The target is a transposase from Streptomycetaceae.

Target sequence: MTITDTTQTVYDRISPELKAQLISMIREDFWPELTDDQGERGIRQVTAFLAVAASTTERMTPSLRVDLFWHALVLHTRHYAELCDTLGGFIHHTPDRGSGHSPADGRVAMLRTAEMIRSAGFDVDPEFWPVNGAADCTQSYAGCSDSPVAK

Starting minibinder: SAPPSAEDLEIARVILFYFEVFYGGPENANLPRYQATRAALAEMVERESAARDLLRVRREAGYYDPYVTRWALRRLNR

Predicted structure:
Amino acid sequence: MTITDTTQTVYDRISPELKAQLISMIREDFWPELTDDQGERGIRQVTAFLAVAASTTERMTPSLRVDLFWHALVLHTRHYAELCDTLGGFIHHTPDRGSGHSPADGRVAMLRTAEMIRSAGFDVDPEFWPVNGAADCTQSYAGCSDSPVAK
Amino acid sequence: SAPPSAEDLEIARVILFYFEVFYGGPENANLPRYQATRAALAEMVERESAARDLLRVRREAGYYDPYVTRWALRRLNR
């Protein structure tokens, strides 16, 4: 049995109105070139990430693009809180500071995370999990590039 | 000066919530710097402080985050 079974997916729990608000906010504030198709796919990737994160105690490292969608969702605070309630509690962003982080370590962690998502039965979108697109930290806090989108 | 608008107060509440999500996890929740900063931000929200002041307090405590900062300032500067 997978977390994509007959239960409504995390993606499906986000209303069409909230999906549109997320895409609009990301385009306006962070990613002017974001297409509607990329926005839709980004929401599918971040909701898959959150579904898997809710089902494990293993550390998960988002890509820069998935991380952007995660931050955007948290900024819709009431909706994020309600979503987390359906997942059994808050999913926190864990700082990776001071753990011997290197670019190679981040890429390995990100690829392991993408494999966890694929193994749980979700599509992994290569545009949103690029080989060299790991967040410089597992969080968007200190040490990260100020650009939310890798070019 | 005028008191913060309803929108300004809502932005302040978002800043606090965002801070708790990104720094309130198990590895950070017991750190004295986190606890002091969270308490200060929560008191500021309760006392209806301006959102810009919350951004300043968290930055001075070492908790700069480019996403919430950019999101908030674009709305406060409208």
């Amino acid at each position: 049995m997978t977390i994509t079974d007959t239960t409504q997916t995390v993606y499906d729990r986000i209303s069409p109105e909230l999906k549109a608000q997320l895409i609009s906010m990301i385009r306006e504030d962070f990613w002017p070139e974001l297409t509607d198709d990329q926005g839709e796919r980004g929401i599918r990737q971040v909701t898959a990430f959150l579904a898997v994160a809710a089902s494990t105690t293993e550390r998960m490292t988002p890509s820069l693009r998935v991380d952007l969608f995660w931050h955007a969702l948290v900024l819709h605070t009431r909706h994020y809180a309600e979503l987390c309630d359906t997942l059994g509690g808050f999913i926190h962003h864990t700082p990776d500071r001071g753990s011997g982080h290197s670019p190679a370590d981040g890429r390995v962690a990100m690829l392991r995370t993408a494999e966890m998502i694929r193994s749980a039965g979700f599509d992994v979108d290569p545009e949103f999990w690029p080989v060299n697109g790991a967040a410089d930290c597992t969080q968007s806090y200190a040490g990260c590039s100020d650009s939310p989108v890798a070019k | 000066s005028a008191p913060p608008s309803a929108e300004d107060l809502e932005i302040a509440r978002v800043i606090l919530f965002y801070f708790e999500v990104f720094y309130g996890g198990p590895e950070n929740a017991n750190l004295p710097r986190y606890q002091a900063t969270r308490a200060a931000l929560a008191e500021m929200v309760e006392r209806e402080s301006a959102a810009r002041d919350l951004l300043r307090v968290r930055r001075e405590a070492g908790y700069y985050d480019p996403y919430v900062t950019r999101w908030a300032l674009r709305r406060l500067n409208r």

All structures and binding effects here are computed rather than measured, and may be mistaken.

## Candidate 1: R70->H

Binder R70, on helix 4, hydrogen-bonds to the backbone of target D29 and rests against F30. The complex bearing R70->H is likely no tighter or looser than the starting one, which remains our baseline. Histidine keeps both interactions, which may explain the tolerance.

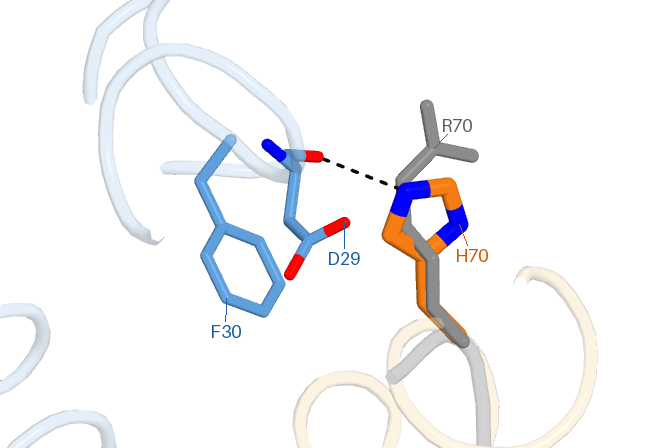
R70->H beside target D29 and F30, with the old side chain gray, the new one orange and target residues blue. Here and below, any dashes link polar atoms that lie close in one sampled model; the description keeps to bonds found in a majority of the models.

## Candidate 2: Y18->L

On helix 1, binder Y18 hydrogen-bonds to target H71 and packs against H71, V74 and L75. The prediction for Y18->L is a large regression from the baseline. Leucine still reaches V74 and L75 but loses H71, the binder shifts, and several hydrophobic contacts elsewhere open up. Giving up H71 with nothing to compensate may be the cost, or leucine may simply fit badly.

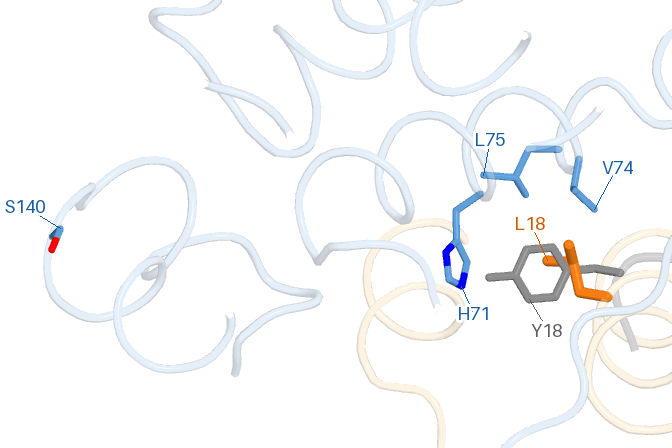
Y18->L with target H71, V74 and L75.

## Candidate 3: V68->I

Binder V68 leans on target L75 from helix 4. V68->I is likely neutral for binding, so valine stays. The binder moves and isoleucine only grazes L75, suggesting that this contact contributes little.

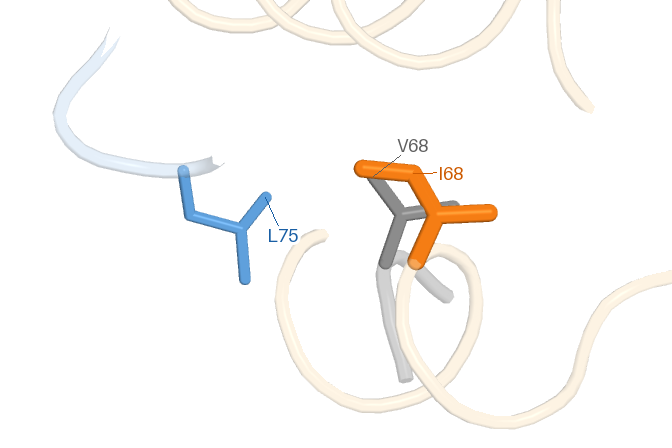
V68->I next to target L75.

## Candidate 4: V21->L + G62->I + W71->V

Binder V21, on helix 1, sits against target V74, Y80 and F90 and makes a backbone hydrogen bond with H92. The binder's loop residue G62 skims target Y141, and its W71, on helix 4, covers target M25 and L75.

With all three mutations, the complex is likely far looser than the baseline. No reliable binding arrangement emerges, so there are no new contacts to read. Shrinking the tryptophan, crowding position 21 or stiffening the loop could each be responsible.

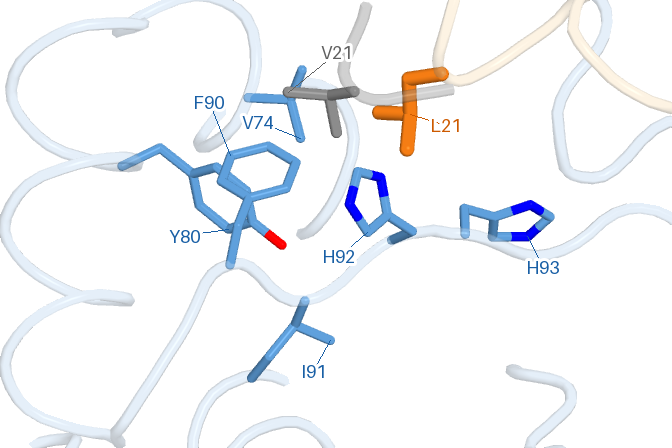
V21->L among target V74, Y80, F90 and H92.

## Candidate 5: E27->P

Binder E27 forms a salt bridge from its loop to target R59. For E27->P, the prediction is no real change, and the baseline stands. Proline finds no lasting partner and the binder repositions. The bridge appears dispensable, as ion pairs often are when water competes for them.

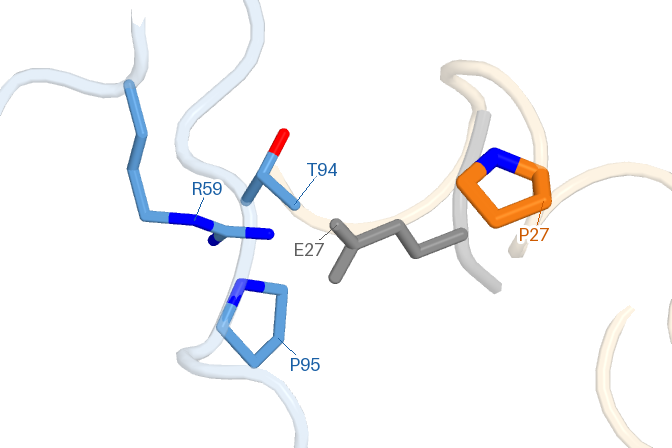
E27->P near target R59, T94 and P95.

## Candidate 6: R58->M

Binder R58 lies on helix 3 and has no consistent contact with the target. R58->M is likely beneficial for binding, and it enters the baseline. Methionine does not engage the target either, so the contacts leave the gain unexplained. An effect on the binder's own packing or charge is conceivable.

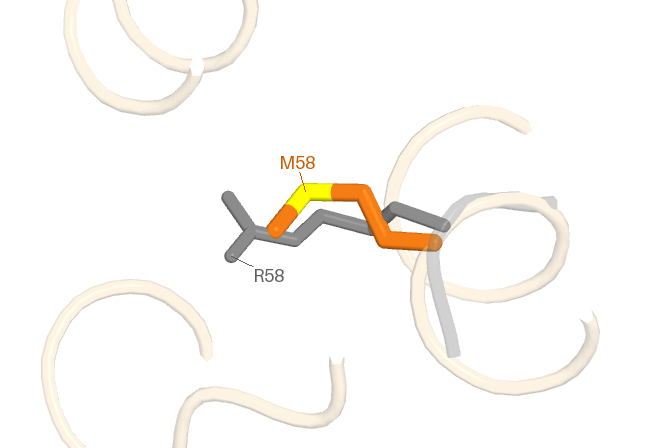
R58->M, with no target residue near enough to draw.

## Candidate 7: Y67->I

In the baseline, binder Y67 on helix 4 lies against target F30, L68 and H71. The complex with Y67->I is likely tighter, and this mutation is carried forward too. Isoleucine holds on to F30 and H71 while letting go of L68. I would infer that this largely hydrophobic patch accommodates a compact aliphatic group more comfortably than a ring with a polar tip.

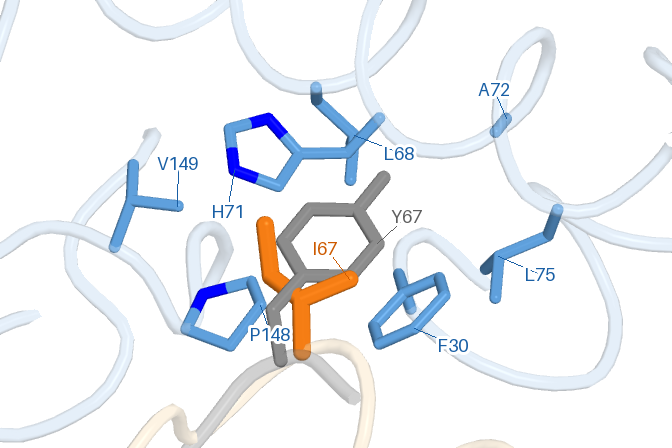
Y67->I facing target F30, L68 and H71.

## Candidate 8: Y63->F + I67->F + V68->L

The binder's loop residue Y63 now has no stable target contact, its I67 meets target F30 and H71, and its V68 just brushes target L75. Together, these mutations are a predicted step back from the baseline.

Binder F67 adds contacts with target L68 and L75, while positions 63 and 68 stay largely uninvolved and the bridge to target R59 disappears. Touching more residues evidently need not help. A preference against rings at 67 would fit, but the combination cannot establish it.

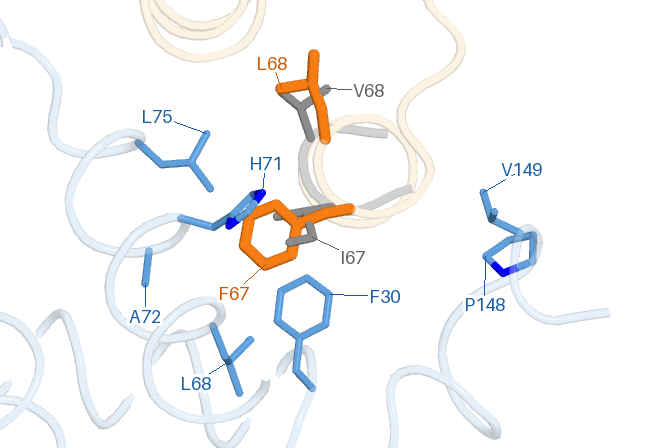
I67->F + V68->L with target F30, L68, H71 and L75.

## Candidate 9: R75->H

Binder R75, on helix 4, makes a salt bridge with target D29. R75->H is likely very detrimental to binding and is not kept. Histidine, shorter and mostly uncharged at neutral pH, hardly reaches the carboxylate. With no other contact lost, this particular ion pair looks important.

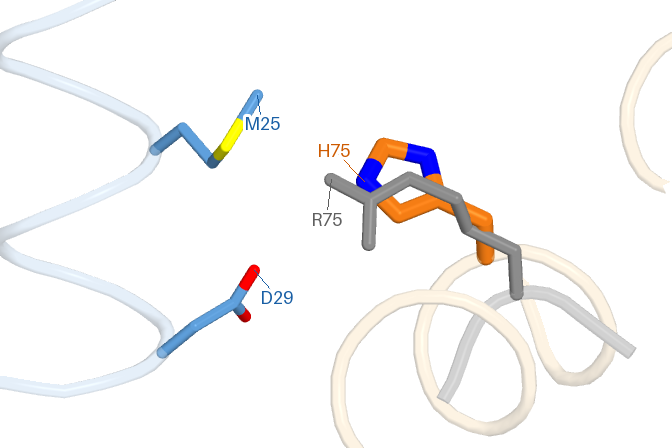
R75->H beside target M25 and D29.

## Candidate 10: Y64->V

Binder Y64 is a loop residue without a regular partner on the target. The complex carrying Y64->V is likely about as tight as the baseline, so tyrosine remains. Valine is equally unengaged, consistent with a peripheral position.

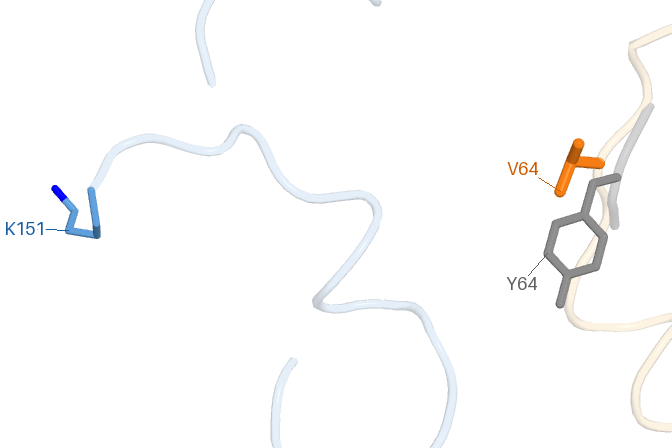
Y64->V near target K151.

## Candidate 11: I67->D

Binder I67 presents a hydrocarbon surface to target F30 and H71. I67->D registers as a large regression in predicted binding. Aspartate hydrogen-bonds to H71 but abandons F30, and the binder settles differently. One hydrogen bond probably cannot repay the lost packing and the cost of stripping water from a charge.

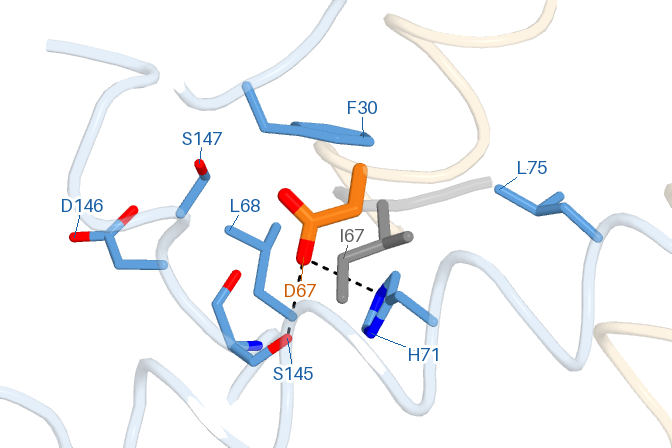
I67->D among target F30, L68, H71 and L75.

## Candidate 12: E10->Q

Binder E10, on helix 1, makes no persistent contact across the interface. E10->Q is likely neutral for binding, leaving the baseline as it is. Glutamine also stays free of the target, although the binder's placement changes. The charge here seems to matter little.

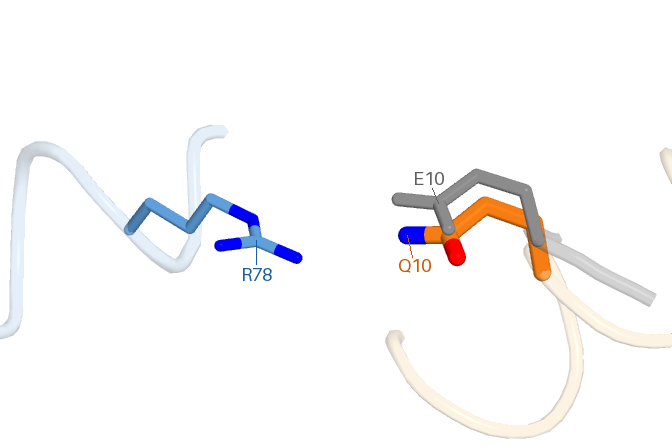
E10->Q near target R78.

## Candidate 13: F22->I

Binder F22, on helix 1, nestles against target W70, H71, V74 and H93. With F22->I, the complex is likely no different in strength, and phenylalanine stays. Isoleucine retains only H71 and H93, while binder V21 picks up target F90. Either that compensates, or the ring contributes less than its surroundings suggest.

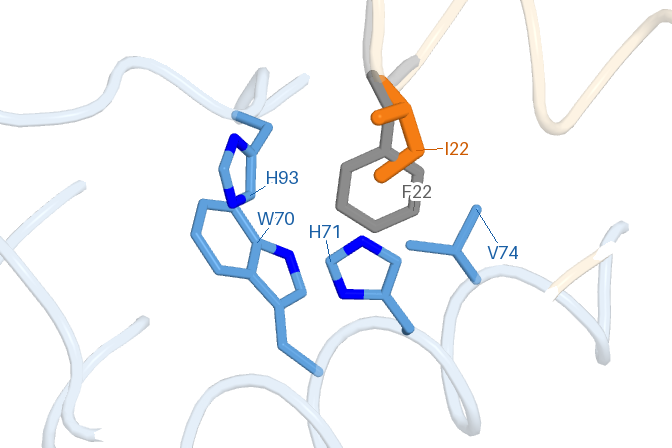
F22->I with target W70, H71, V74 and H93.

## Candidate 14: V21->A

In the baseline, binder V21 packs against target V74 and Y80. V21->A comes out as a predicted setback. Alanine touches target F90 and makes backbone hydrogen bonds with H92 and H93, but V74 and Y80 are out of its reach, and binder F22 loses target W70. Valine's hydrophobic bulk seems worth more than those backbone interactions.

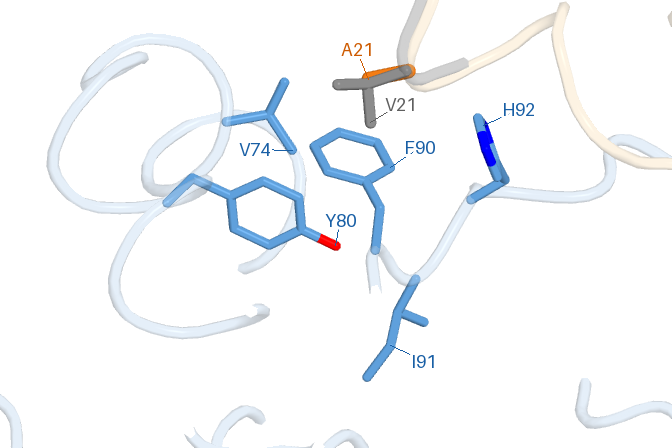
V21->A beside target V74, Y80, F90 and H92.

## Candidate 15: F17->Q

From helix 1, binder F17 spreads across target V74, T77, Y80 and A81. F17->Q is likely detrimental to binding relative to the baseline. Glutamine keeps only T77, to which it hydrogen-bonds, and the binder shifts, with its R13 coming close to target R78. Lost nonpolar coverage is the probable cause, perhaps compounded by repulsion between the arginines.

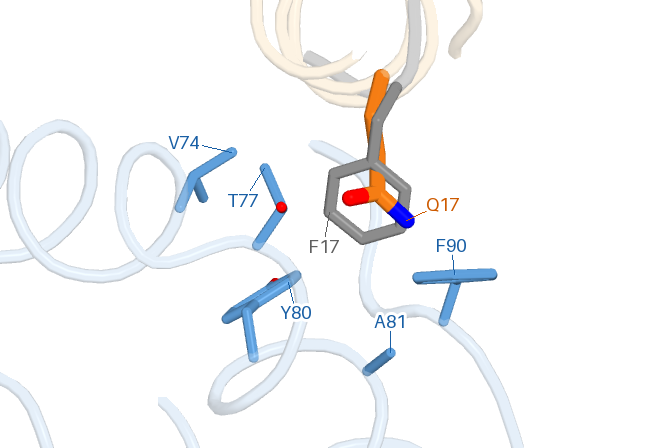
F17->Q with target V74, T77, Y80, A81 and F90.

## Candidate 16: F22->H + P26->H + P66->E

Binder F22 contacts target W70, H71, V74 and H93. The binder's loop proline P26 rests on target H92, and its P66, on helix 4, lightly touches target P148. The triple mutant likely forms a much looser complex than the baseline.

Binder H22 contacts target H71 and H93, hydrogen-bonding to the former. Binder H26 meets target T94, and position 66 has no steady partner. Removing two prolines could relax the backbone unhelpfully, but no single mutation can be blamed.

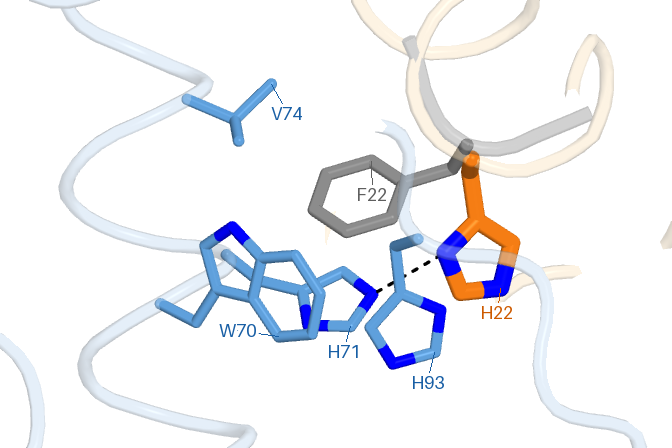
F22->H among target W70, H71, V74 and H93.

## Candidate 17: V21->L + F22->Y + R75->W

Binder V21 and F22 together cover target W70, H71, V74, Y80 and H93, while binder R75 pairs with target D29. This combination is predicted to fall far below the baseline.

In the shifted complex, leucine keeps target V74 and Y80 and adds H92, and tyrosine meets H71, H93 and P95. Binder I67 gains target Y141, but the tryptophan finds no stable contact. The missing D29 bridge is a natural suspect given R75->H, though the other mutations may contribute.

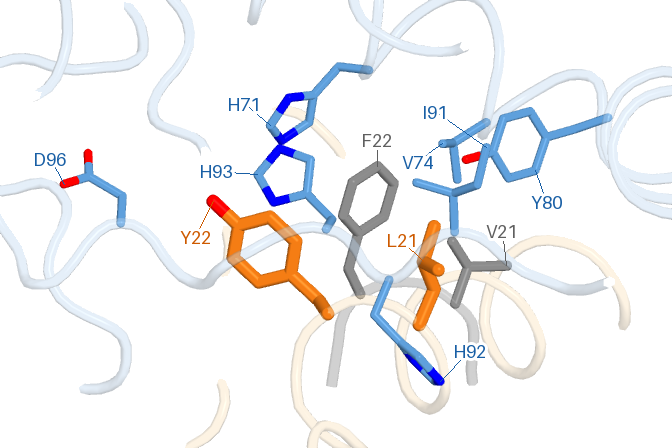
V21->L + F22->Y with target H71, V74, Y80, H92 and H93.

## Candidate 18: Y18->A + I67->L + R78->P

Binder Y18 hydrogen-bonds to target H71 and also lies against V74 and L75. Binder I67 touches target F30 and H71, and the binder's terminal R78 has no lasting contact in the baseline. Together, these mutations are likely beneficial for binding, and all three are carried forward.

Alanine scarcely reaches target V74, and proline stays unengaged. Leucine spans target F30, L68, H71 and Y141, while binder D65, in a loop, now packs against target H71 and hydrogen-bonds to it. D65 may be taking over the tyrosine's role, a replacement not seen with Y18->L. The gain cannot be assigned to any one mutation.

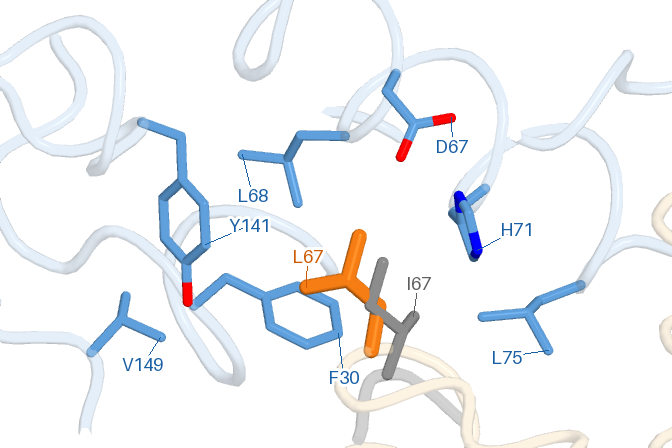
I67->L facing target F30, L68, H71 and Y141.

## Candidate 19: F22->S

Binder F22 still sits against target W70, H71, V74 and H93. The complex with F22->S is likely about as tight as the baseline, which is retained. Serine makes only glancing contact with H93. Taken with F22->I, this suggests that the ring adds little net binding energy, however well placed it looks.

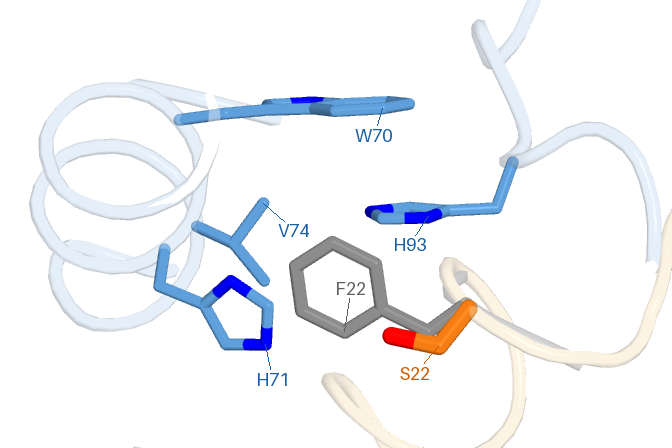
F22->S beside target W70, H71, V74 and H93.

## The resulting design

The best design overall is candidate 18, which differs from the start by Y18->A + R58->M + Y67->L + R78->P. It is predicted to bind far better than the starting binder, and its interface is modelled with confidence.

Final sequence: SAPPSAEDLEIARVILFAFEVFYGGPENANLPRYQATRAALAEMVERESAARDLLRVMREAGYYDPLVTRWALRRLNP

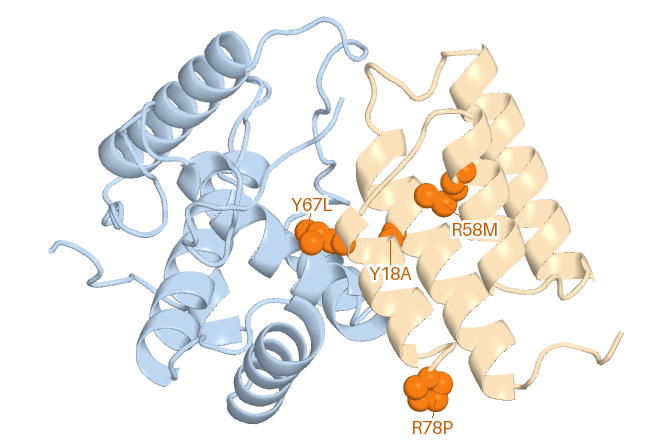
The whole final complex, with the target pale blue, the binder pale orange and side chains that differ from the start as orange spheres.

## What this target wants

The predictions favor hydrophobic packing from two binder helices, supported by a salt bridge. On helix 1, that means phenylalanine at 17 and valine at 21 over the patch around target V74 and Y80. On helix 4, it means isoleucine or leucine at 67 against target F30 and H71, and arginine at 75 reaching target D29. Target H71 also appears to want a hydrogen-bond partner, whether binder Y18 or D65.

In the final model, binder V14 and W71 cover target L75, and binder R70 and R74 hold the target's E28–D29 stretch. Of these, only R70 is varied alone, and it tolerates histidine. Away from the interface, methionine is favored over arginine at binder position 58, while positions 10, 22, 27, 64 and 68 tolerate the single mutations tried.

The predictions argue against a negative charge at binder position 67, glutamine at 17, alanine at 21, leucine at 18 without a replacement partner for target H71, and any loss of binder R75's salt bridge. On these hydrophobic patches, a new hydrogen bond is not expected to make up for lost packing.